Student: How does a binder cover a greasy patch that has charges of both signs around its rim? That is the problem at this site on a DUF4178 domain-containing protein from Leptotrichiaceae, where isoleucine, methionine and aromatic side chains lie beside lysines and an aspartate.

The target sequence is: MQENIKIDMGIMSIFKMMKNVKKLYFKSQSLSNSCMDWNYMGIGTVELTLDYNKLYFSEEIILDNNAKYIDKKMWYFHDSFIEFYHYRNEKYEKIFEFSIRNNKFVLKEKYECQPDVYYGALSVLEDKIFFTMNIRGMRKDELLEYIYFPDDNMEQDS

The starting minibinder, 66 residues long, is: VSPALERLVARAKERLERAPAEELSDIVTEYQYGIIALTDDEGEIRALFRRLAEALREVRRRRARQ

Modelled complex:
């Protein structure tokens, strides 16, 4: 009763991985209904800022067309769910909420950002975190994939 | 237990003493993540989680006597 851990073990596990993320792989792909031609691959780094149960990702990605892309994300950890925020217009805006069922992360609901709709997925495979977004709109049908790589050696030593 | 972890637990206790009852569980969750962020030692994590749970129970018990 008194020493029960309320944090879901799967959510605790992905937190332990995310706090050690240093690198990422990015891929975007325009699907058959897209007018955007967003077909890029990239590698990048994550600068992590940790505020208890909030993990801030400052990402810098170099794309295969040599463009530099900078993005800011925040992951907000609760006992039974994780919220995903994206930095835009000088603030972090909540985009997704993921719960866990049967050892899988489940998207609570799509995110509507007129005229577009966003779907997200989060998963863990071996030592990697997979985060995907599908953006659908009148001219868009885009798949964005992020693979995050924890670096336990650098975070555990000292 | 490192000085950083001891300071974190002490700060958690101070927050629990001052917070309204409906916020107490969320404070414990926040500080549990703070502990996990600073150490990977499972025995240390369990001991510190136990200390937070004891602190929460003590605050609730004292307030129930009002």
């Amino acid at each position: 009763m008194q020493e029960n851990i309320k944090i879901d073990m799967g959510i605790m596990s992905i937190f332990k991985m995310m706090k050690n993320v240093k690198k990422l792989y990015f891929k975007s792909q325009s699907l058959s209904n897209s007018c955007m031609d967003w077909n890029y691959m990239g590698i990048g780094t994550v600068e992590l800022t940790l505020d208890y149960n909030k993990l801030y990702f400052s990402e810098e990605i170099i794309l295969d067309n040599n463009a530099k892309y900078i993005d800011k994300k925040m992951w907000y950890f609760h006992d039974s769910f994780i919220e995903f925020y994206h930095y835009r217009n000088e603030k972090y805006e909540k985009i997704f909420e993921f719960s866990i069922r049967n050892n899988k992360f489940v998207l609570k609901e799509k995110y509507e950002c007129q005229p577009d709709v966003y779907y997200g997925a989060l998963s863990v495979l071996e030592d990697k975190i997979f985060f995907t977004m599908n953006i659908r709109g009148m001219r868009k049908d885009e798949l964005l994939e992020y693979i995050y790589f924890p670096d336990d050696n650098m975070e555990q030593d000292s | 237990v490192s000085p950083a972890l001891e300071r974190l637990v002490a700060r958690a206790k101070e927050r629990l003493e001052r917070a309204p009852a409906e916020e107490l569980s969320d404070i414990v969750t926040e500080y549990q993540y703070g502990i996990i962020a600073l150490t990977d030692d499972e025995g240390e994590i369990r001991a510190l989680f136990r200390r937070l749970a004891e602190a929460l129970r003590e605050v609730r018990r004292r307030r129930a006597r009002q």

Tutor: Every structure and binding outcome here is a prediction from a modelled interface, with nothing measured. The binder lays helix 2 across the site, with helices 1 and 3 touching its edges. Each trial makes substitutions in the working design, meaning the best binder so far.

Student: Binder Y33, on helix 2, lies against target I7, F15, N53, F77 and H78 and hydrogen-bonds to the H78 backbone. Binder D40, in a loop, forms a salt bridge with target K19. Does Y33I with D40N sacrifice binding strength?

Tutor: Yes, a great deal of predicted strength is sacrificed. The variant has no reliable placement, so its contacts are unknown. Removing both a broadly packed ring and a charge pair plausibly leaves too little to hold it.

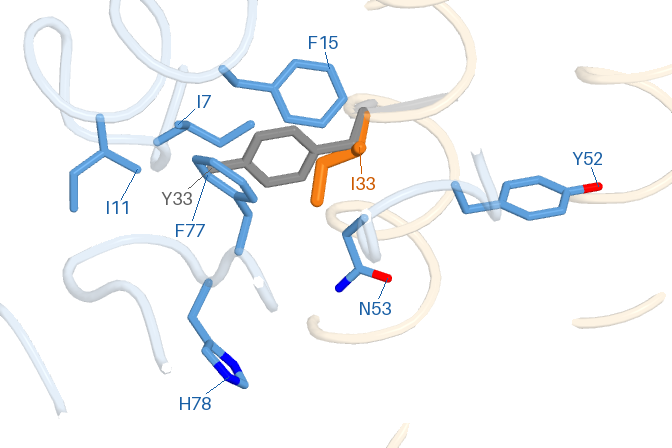
Y33I is laid onto the earlier design's pose near target I7, F15, F77 and H78, with the old side chain gray, the new one orange and target residues blue. Dashes in these pictures mark polar contacts in a single prediction; the text goes by what most predictions agree on, which may be fewer bonds.

Student: On helix 2, E30 touches target Y52, and A37 touches target F15 and L50. Does combining E30D, A37D and D40E improve binding?

Tutor: No, it makes predicted binding far worse, and no dependable pose emerges. An aspartate facing phenylalanine and leucine is a likely burden, since shielding a charge from water is costly, but the other substitutions may contribute.

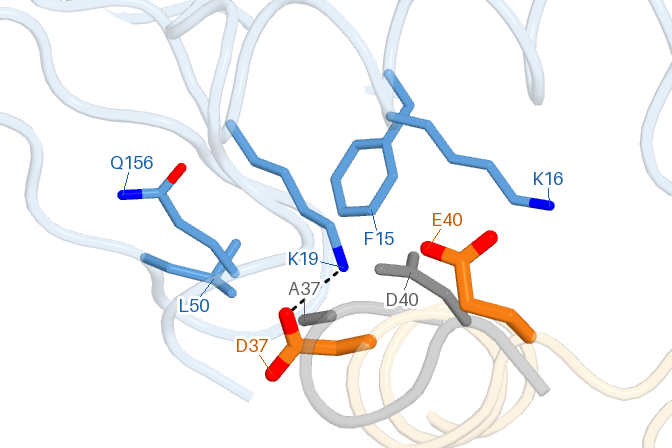
A37D and D40E are shown with target F15, K16, K19 and L50.

Student: Which direction does binding move with A37G, at that same spot, plus A53K, where the helix 3 alanine has no lasting target contact?

Tutor: Upward in the prediction, and this becomes the working design. Binder G37 only grazes target F15, K19 and L50, while binder K53 reaches target N4. Losing a methyl may let the helix settle, or the long lysine may add useful contact; the two effects can't be separated.

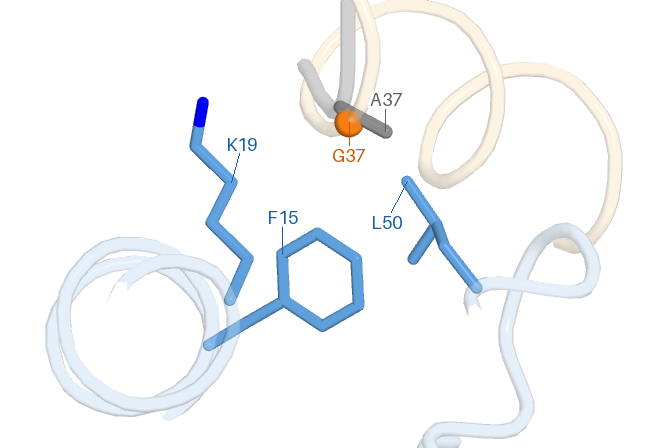
A37G is shown with target F15, K19 and L50.

Student: On helix 2, T29 hydrogen-bonds to target D79. Binder I36 rests against target M12, F15 and K16, with a backbone hydrogen bond to K19. Is binding lost with T29E and I36W?

Tutor: Yes, modelled binding declines steeply. E29 touches target I5, I7, H78 and D79, and W36 adds target I7, while binder E30 loses its contact with target N53. The glutamate sits close to the like charge of D79, so repulsion may outweigh the added packing, and tryptophan may also be too bulky.

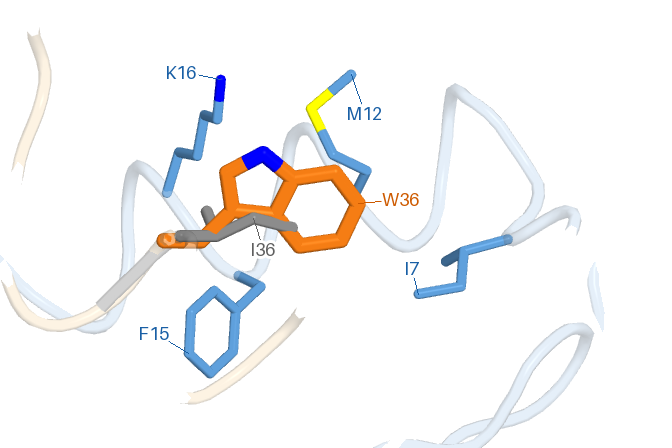
I36W is shown with target I7, M12, F15 and K16.

Student: Binder G37 skims the target, K53 touches target N4, and R60 on helix 3 has no regular partner. Do G37D, K53V and R60Q sacrifice binding strength?

Tutor: Yes, the predicted loss is large. V53 meets target I5 and binder F49 gains target I7, but D37 only brushes target F15, K19, L50 and Y52. Aspartate again seems poorly suited here, sitting by hydrophobic groups without forming a salt bridge.

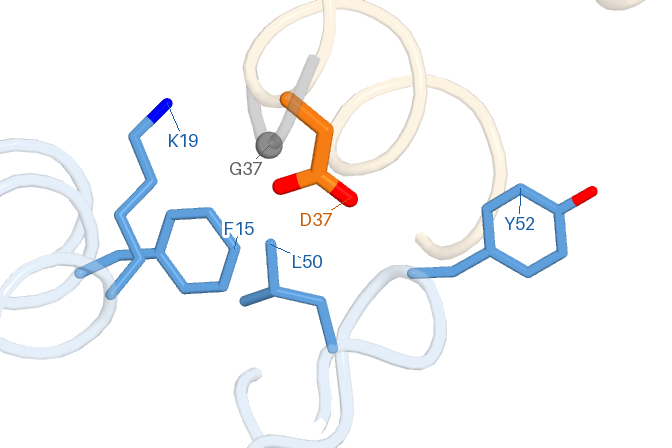
G37D is shown with target F15, K19, L50 and Y52.

Student: Binder E30 lies against target Y52 and N53, while binder Y33 and K53 keep the contacts already described. Do E30V, Y33E and K53F improve binding?

Tutor: No, computed binding is far worse, with no trustworthy pose. Putting a carboxylate where a ring met target F15 and F77 is the most obvious suspect.

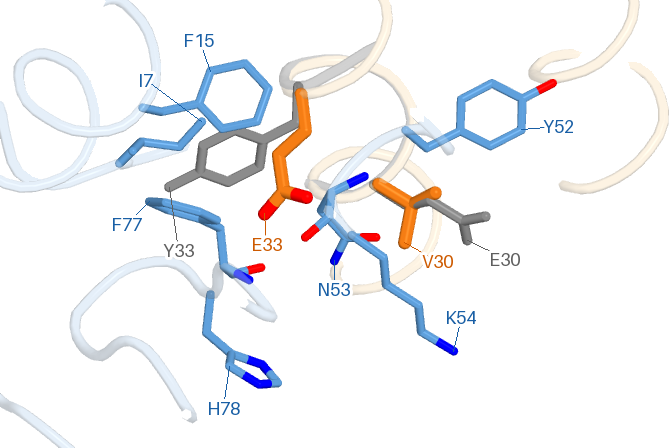
Y33E and E30V are laid onto the earlier design's pose near target F15, Y52, N53 and F77.

Student: S25 on helix 2 has no persistent contact in the working design. Which direction does binding move with S25L plus K53R, which replaces the lysine beside target N4?

Tutor: Downward, as modelled. L25 reaches target I5, but R53 holds no stable contact. Losing the N4 contact may matter, or leucine may fit poorly at this edge.

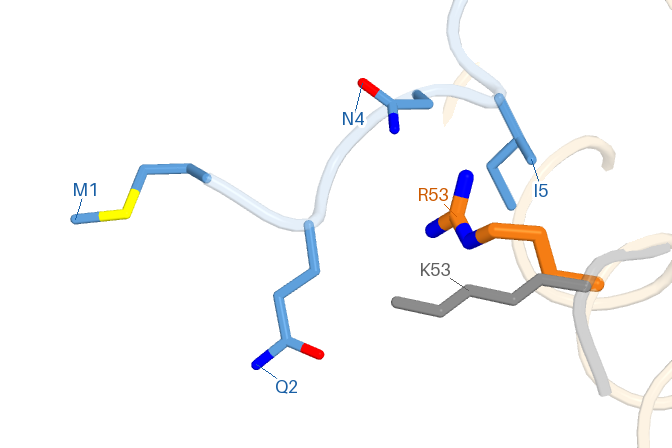
K53R is shown with target M1, Q2, N4 and I5.

Student: V28 on helix 2 also lacks a regular partner, whereas binder I36 covers target M12, F15 and K16. Is binding lost with V28W and I36Y?

Tutor: Yes, predicted binding falls sharply. W28 lies on target I5 and hydrogen-bonds to its backbone, Y36 keeps the isoleucine's partners, and binder Y33 gains target M12. However, binder T29 loses its hydrogen bond to target D79. The added rings may disturb how the helix sits.

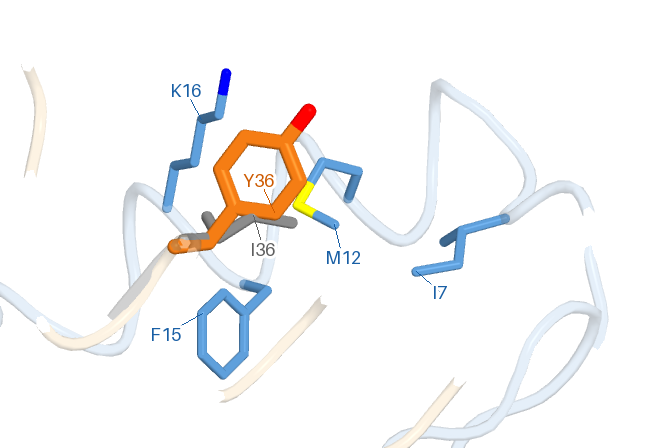
I36Y is shown with target I7, M12, F15 and K16.

Student: On helix 3, E42 forms a salt bridge with target K16, and F49 brushes target M1, I5 and M12. Do E42N and F49A, together with I36K, sacrifice binding strength?

Tutor: Yes, heavily in the prediction, and the pose shifts. N42 and A49 lose touch with the target, binder L8 leaves target Y52, and K36 keeps target M12 but gives up F15. Target K16 now faces a positive charge and has lost its negative partner, which probably hurts.

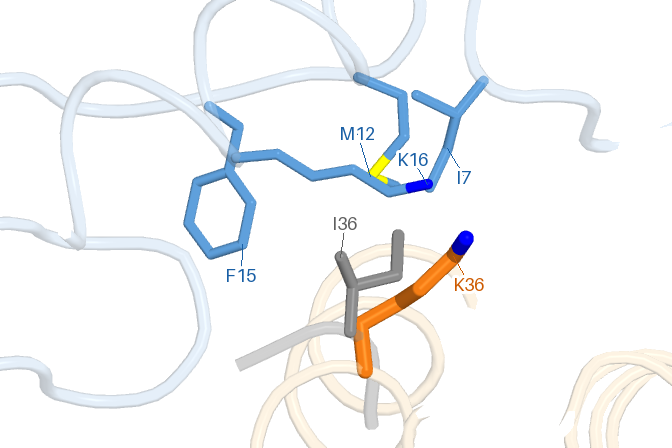
I36K is shown with target I7, M12, F15 and K16.

Student: Binder G34 lightly touches target Y52, next to the well-packed binder Y33, and R60 remains free. Do Y33M, G34D and R60Y improve binding?

Tutor: No, expected binding is much worse, and the binder finds no convincing position. Flexible methionine may be a poor stand-in for a flat ring, and aspartate may crowd the space that glycine leaves.

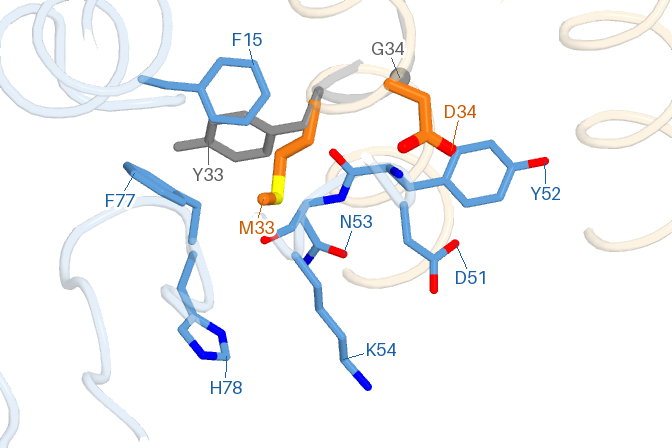
Y33M and G34D are laid onto the earlier design's pose near target F15, Y52, N53 and F77.

Student: R11 on helix 1 just reaches target Y52. Which direction does binding move when R11D accompanies K53R, at the position facing target N4?

Tutor: Nowhere; the prediction stays about flat, and the working design stands. D11 still grazes Y52, and this time R53 keeps the N4 contact. Arginine seems tolerable, which casts suspicion on S25L in the earlier pairing without proving it responsible.

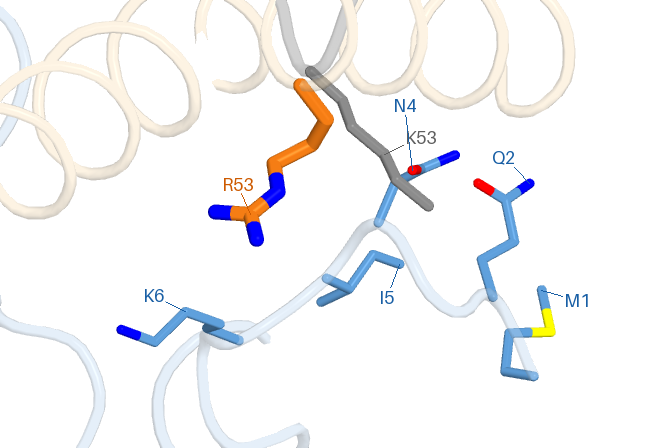
K53R is shown with target Q2, N4, I5 and K6.

Student: L8 on helix 1 leans on target Y52, Q32 on helix 2 leans on target I7, and binder S25 is free. Is binding lost with L8W, S25N and Q32P?

Tutor: Yes, computed binding declines greatly. W8 keeps Y52 and N25 meets target I5, but P32 only skims target M12. The pose shifts, breaking the hydrogen bonds to target D79 and K19 and the K19 salt bridge. Proline lacks the amide hydrogen that a helix needs, so it probably distorts helix 2.

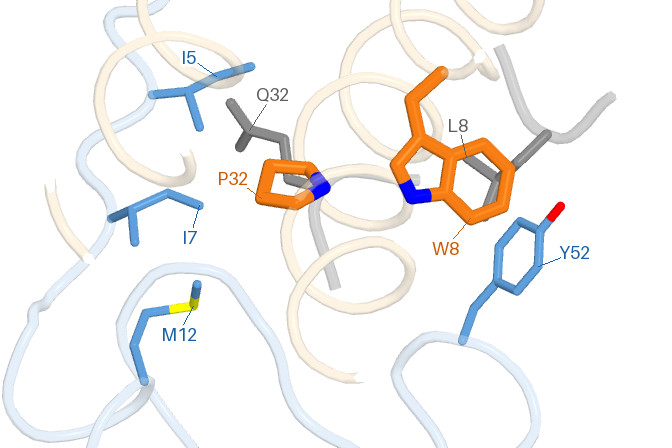
Q32P and L8W are shown with target I5, I7, M12 and Y52.

Student: Take binder E30 again, beside target Y52 and N53, and binder Y33, against target F15 and F77. Do E30R and Y33L sacrifice binding strength?

Tutor: Yes, much predicted strength goes, and no pose is credible. Leucine joins isoleucine and methionine in suggesting that hydrophobicity alone is insufficient at position 33, although each comes with other substitutions, here a charge reversal.

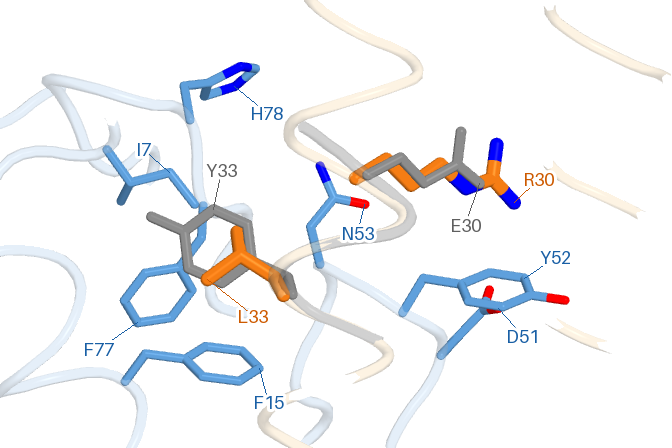
Y33L and E30R are shown with target F15, Y52, N53 and F77.

Student: Binder V28 has no settled target contact, nor do R50 and R57 on helix 3. Do V28N, R50E and R57A improve binding?

Tutor: No, they are roughly neutral in the model and aren't carried forward. E50 touches and hydrogen-bonds to target N4, while N28 and A57 stay free. A hydrogen bond at the rim may gain little over bonding to water.

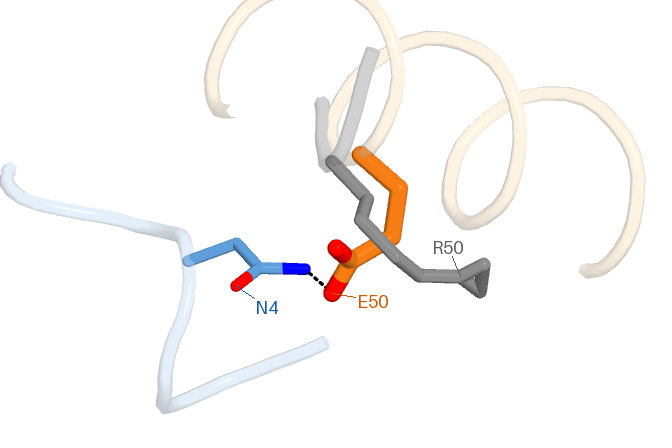
R50E is shown with target N4.

Student: Along helix 2, Y31 touches target Y52, Q32 touches target I7, and Y33 hydrogen-bonds to the target's H78 backbone. Which direction does binding move with Y31H, Q32M and Y33F?

Tutor: Upward, by prediction, and all three enter the working design. H31 and M32 keep those partners. F33 loses the hydrogen bond but retains the ring's packing and adds target I11. Binder R11 now hydrogen-bonds to target Y52, binder K53 trades target N4 for the I5 backbone, and binder T29 loses its bond to target D79. The hydroxyl appears dispensable, and less polar side chains may suit this patch, though no single substitution can claim the gain.

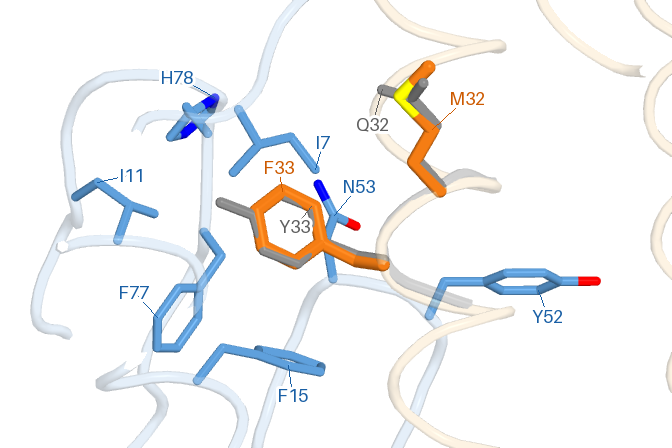
Y33F and Q32M are shown with target I7, I11, F15, F77 and H78.

Student: Binder E30 still meets target Y52 and N53, M32 rests on target I7, and R57 is free. Is binding lost with E30D, M32L and R57N?

Tutor: Yes, modelled binding drops a long way. D30 hydrogen-bonds to target N53 but leaves Y52. L32 keeps I7, yet binder S25, K53 and L56 lose their hold on target I5 as binder F49 picks it up. The shorter side chains at 30 and 32 may lack the reach needed.

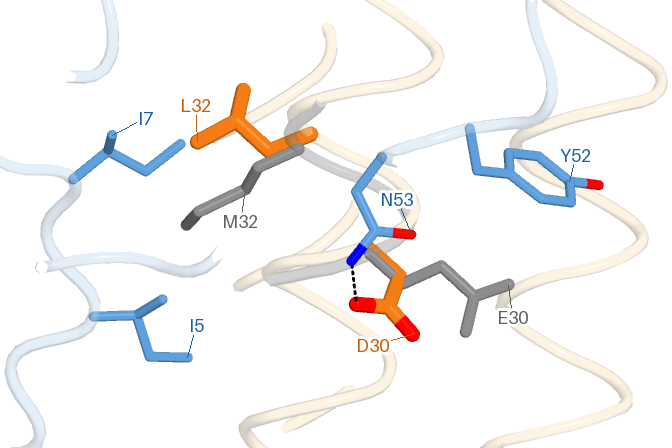
E30D and M32L are shown with target I5, I7, Y52 and N53.

Student: L56 on helix 3 lies on target I5. Does L56Y, with M32H beside target I7, sacrifice binding strength?

Tutor: Yes, predicted strength is sacrificed. Both new rings keep those partners, but binder K53 loses its hydrogen bond to the I5 backbone. The contacts explain little beyond that.

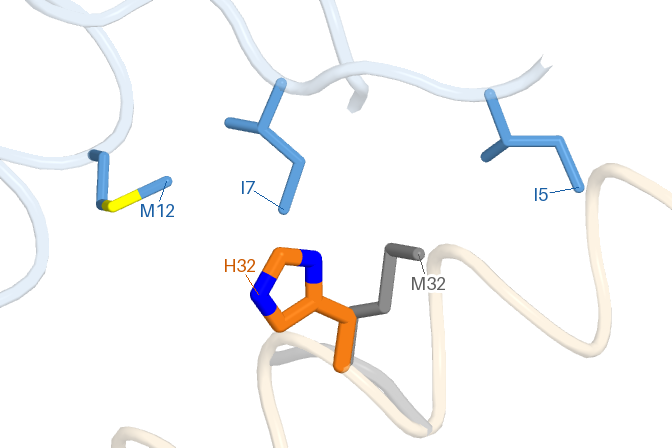
M32H is shown with target I5, I7 and M12.

Student: Binder T29 now touches target D79 without a hydrogen bond, and I36 still covers target M12, F15 and K16. Do T29V and I36L improve binding?

Tutor: Yes, computed binding improves, and both are kept. V29 contacts target H78 and D79. L36 keeps M12, F15 and the backbone hydrogen bond to target K19, but leaves K16. Valine may benefit from shedding a hydroxyl that no longer bonds to the target, and leucine may fit the hydrophobic surface better; either could account for the gain.

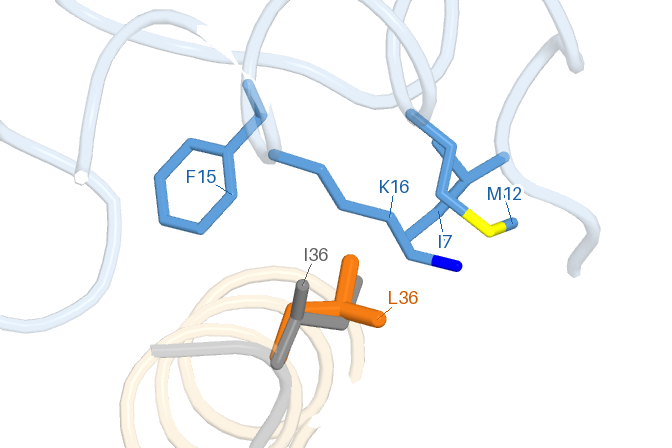
I36L is shown with target I7, M12, F15 and K16.

Student: Which design is best overall?

Tutor: That one, carrying T29V, Y31H, Q32M, Y33F, I36L, A37G and A53K. It is predicted to bind far better than the start, with a confidently modelled interface.

Its sequence is: VSPALERLVARAKERLERAPAEELSDIVVEHMFGILGLTDDEGEIRALFRRLKEALREVRRRRARQ

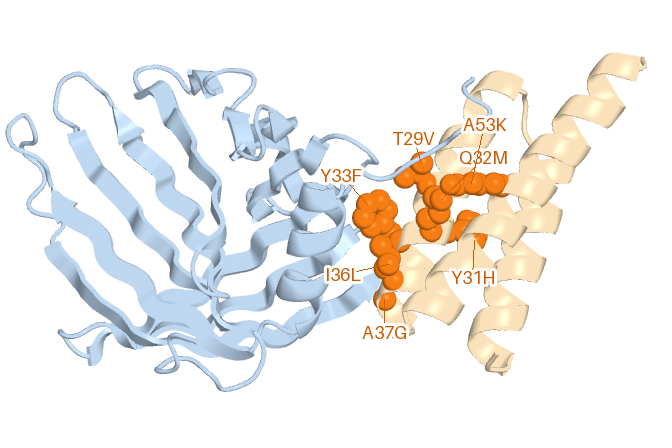
The whole final complex is shown with the target pale blue, the binder pale orange and the side chains that differ from the start as orange spheres.

Student: So what does this target want from a binder?

Tutor: The substitutions come in groups, so preferences at single positions are inferences. The predictions favor an unbroken helix 2 with a hydrophobic center: an aromatic ring at 33 against target I7, I11, F15 and F77, a medium aliphatic side chain at 36 on target M12 and F15, and methionine at 32 over target I5 and I7. Flanking these, they favor a small uncharged residue at 29, glutamate at 30 and a tiny residue at 37.

Around the rim, the favored design pairs binder D40 and E42 with target K19 and K16, sets binder R11 and H31 against target Y52, and covers target I5 and I7 with binder V28, F49, K53 and L56. The predictions disfavor losing the ring at 33, aromatic bulk or lysine at 36, acids at 29 or 37, and proline at 32. Added contacts at the edges do not appear to make up for a poorly fitted center.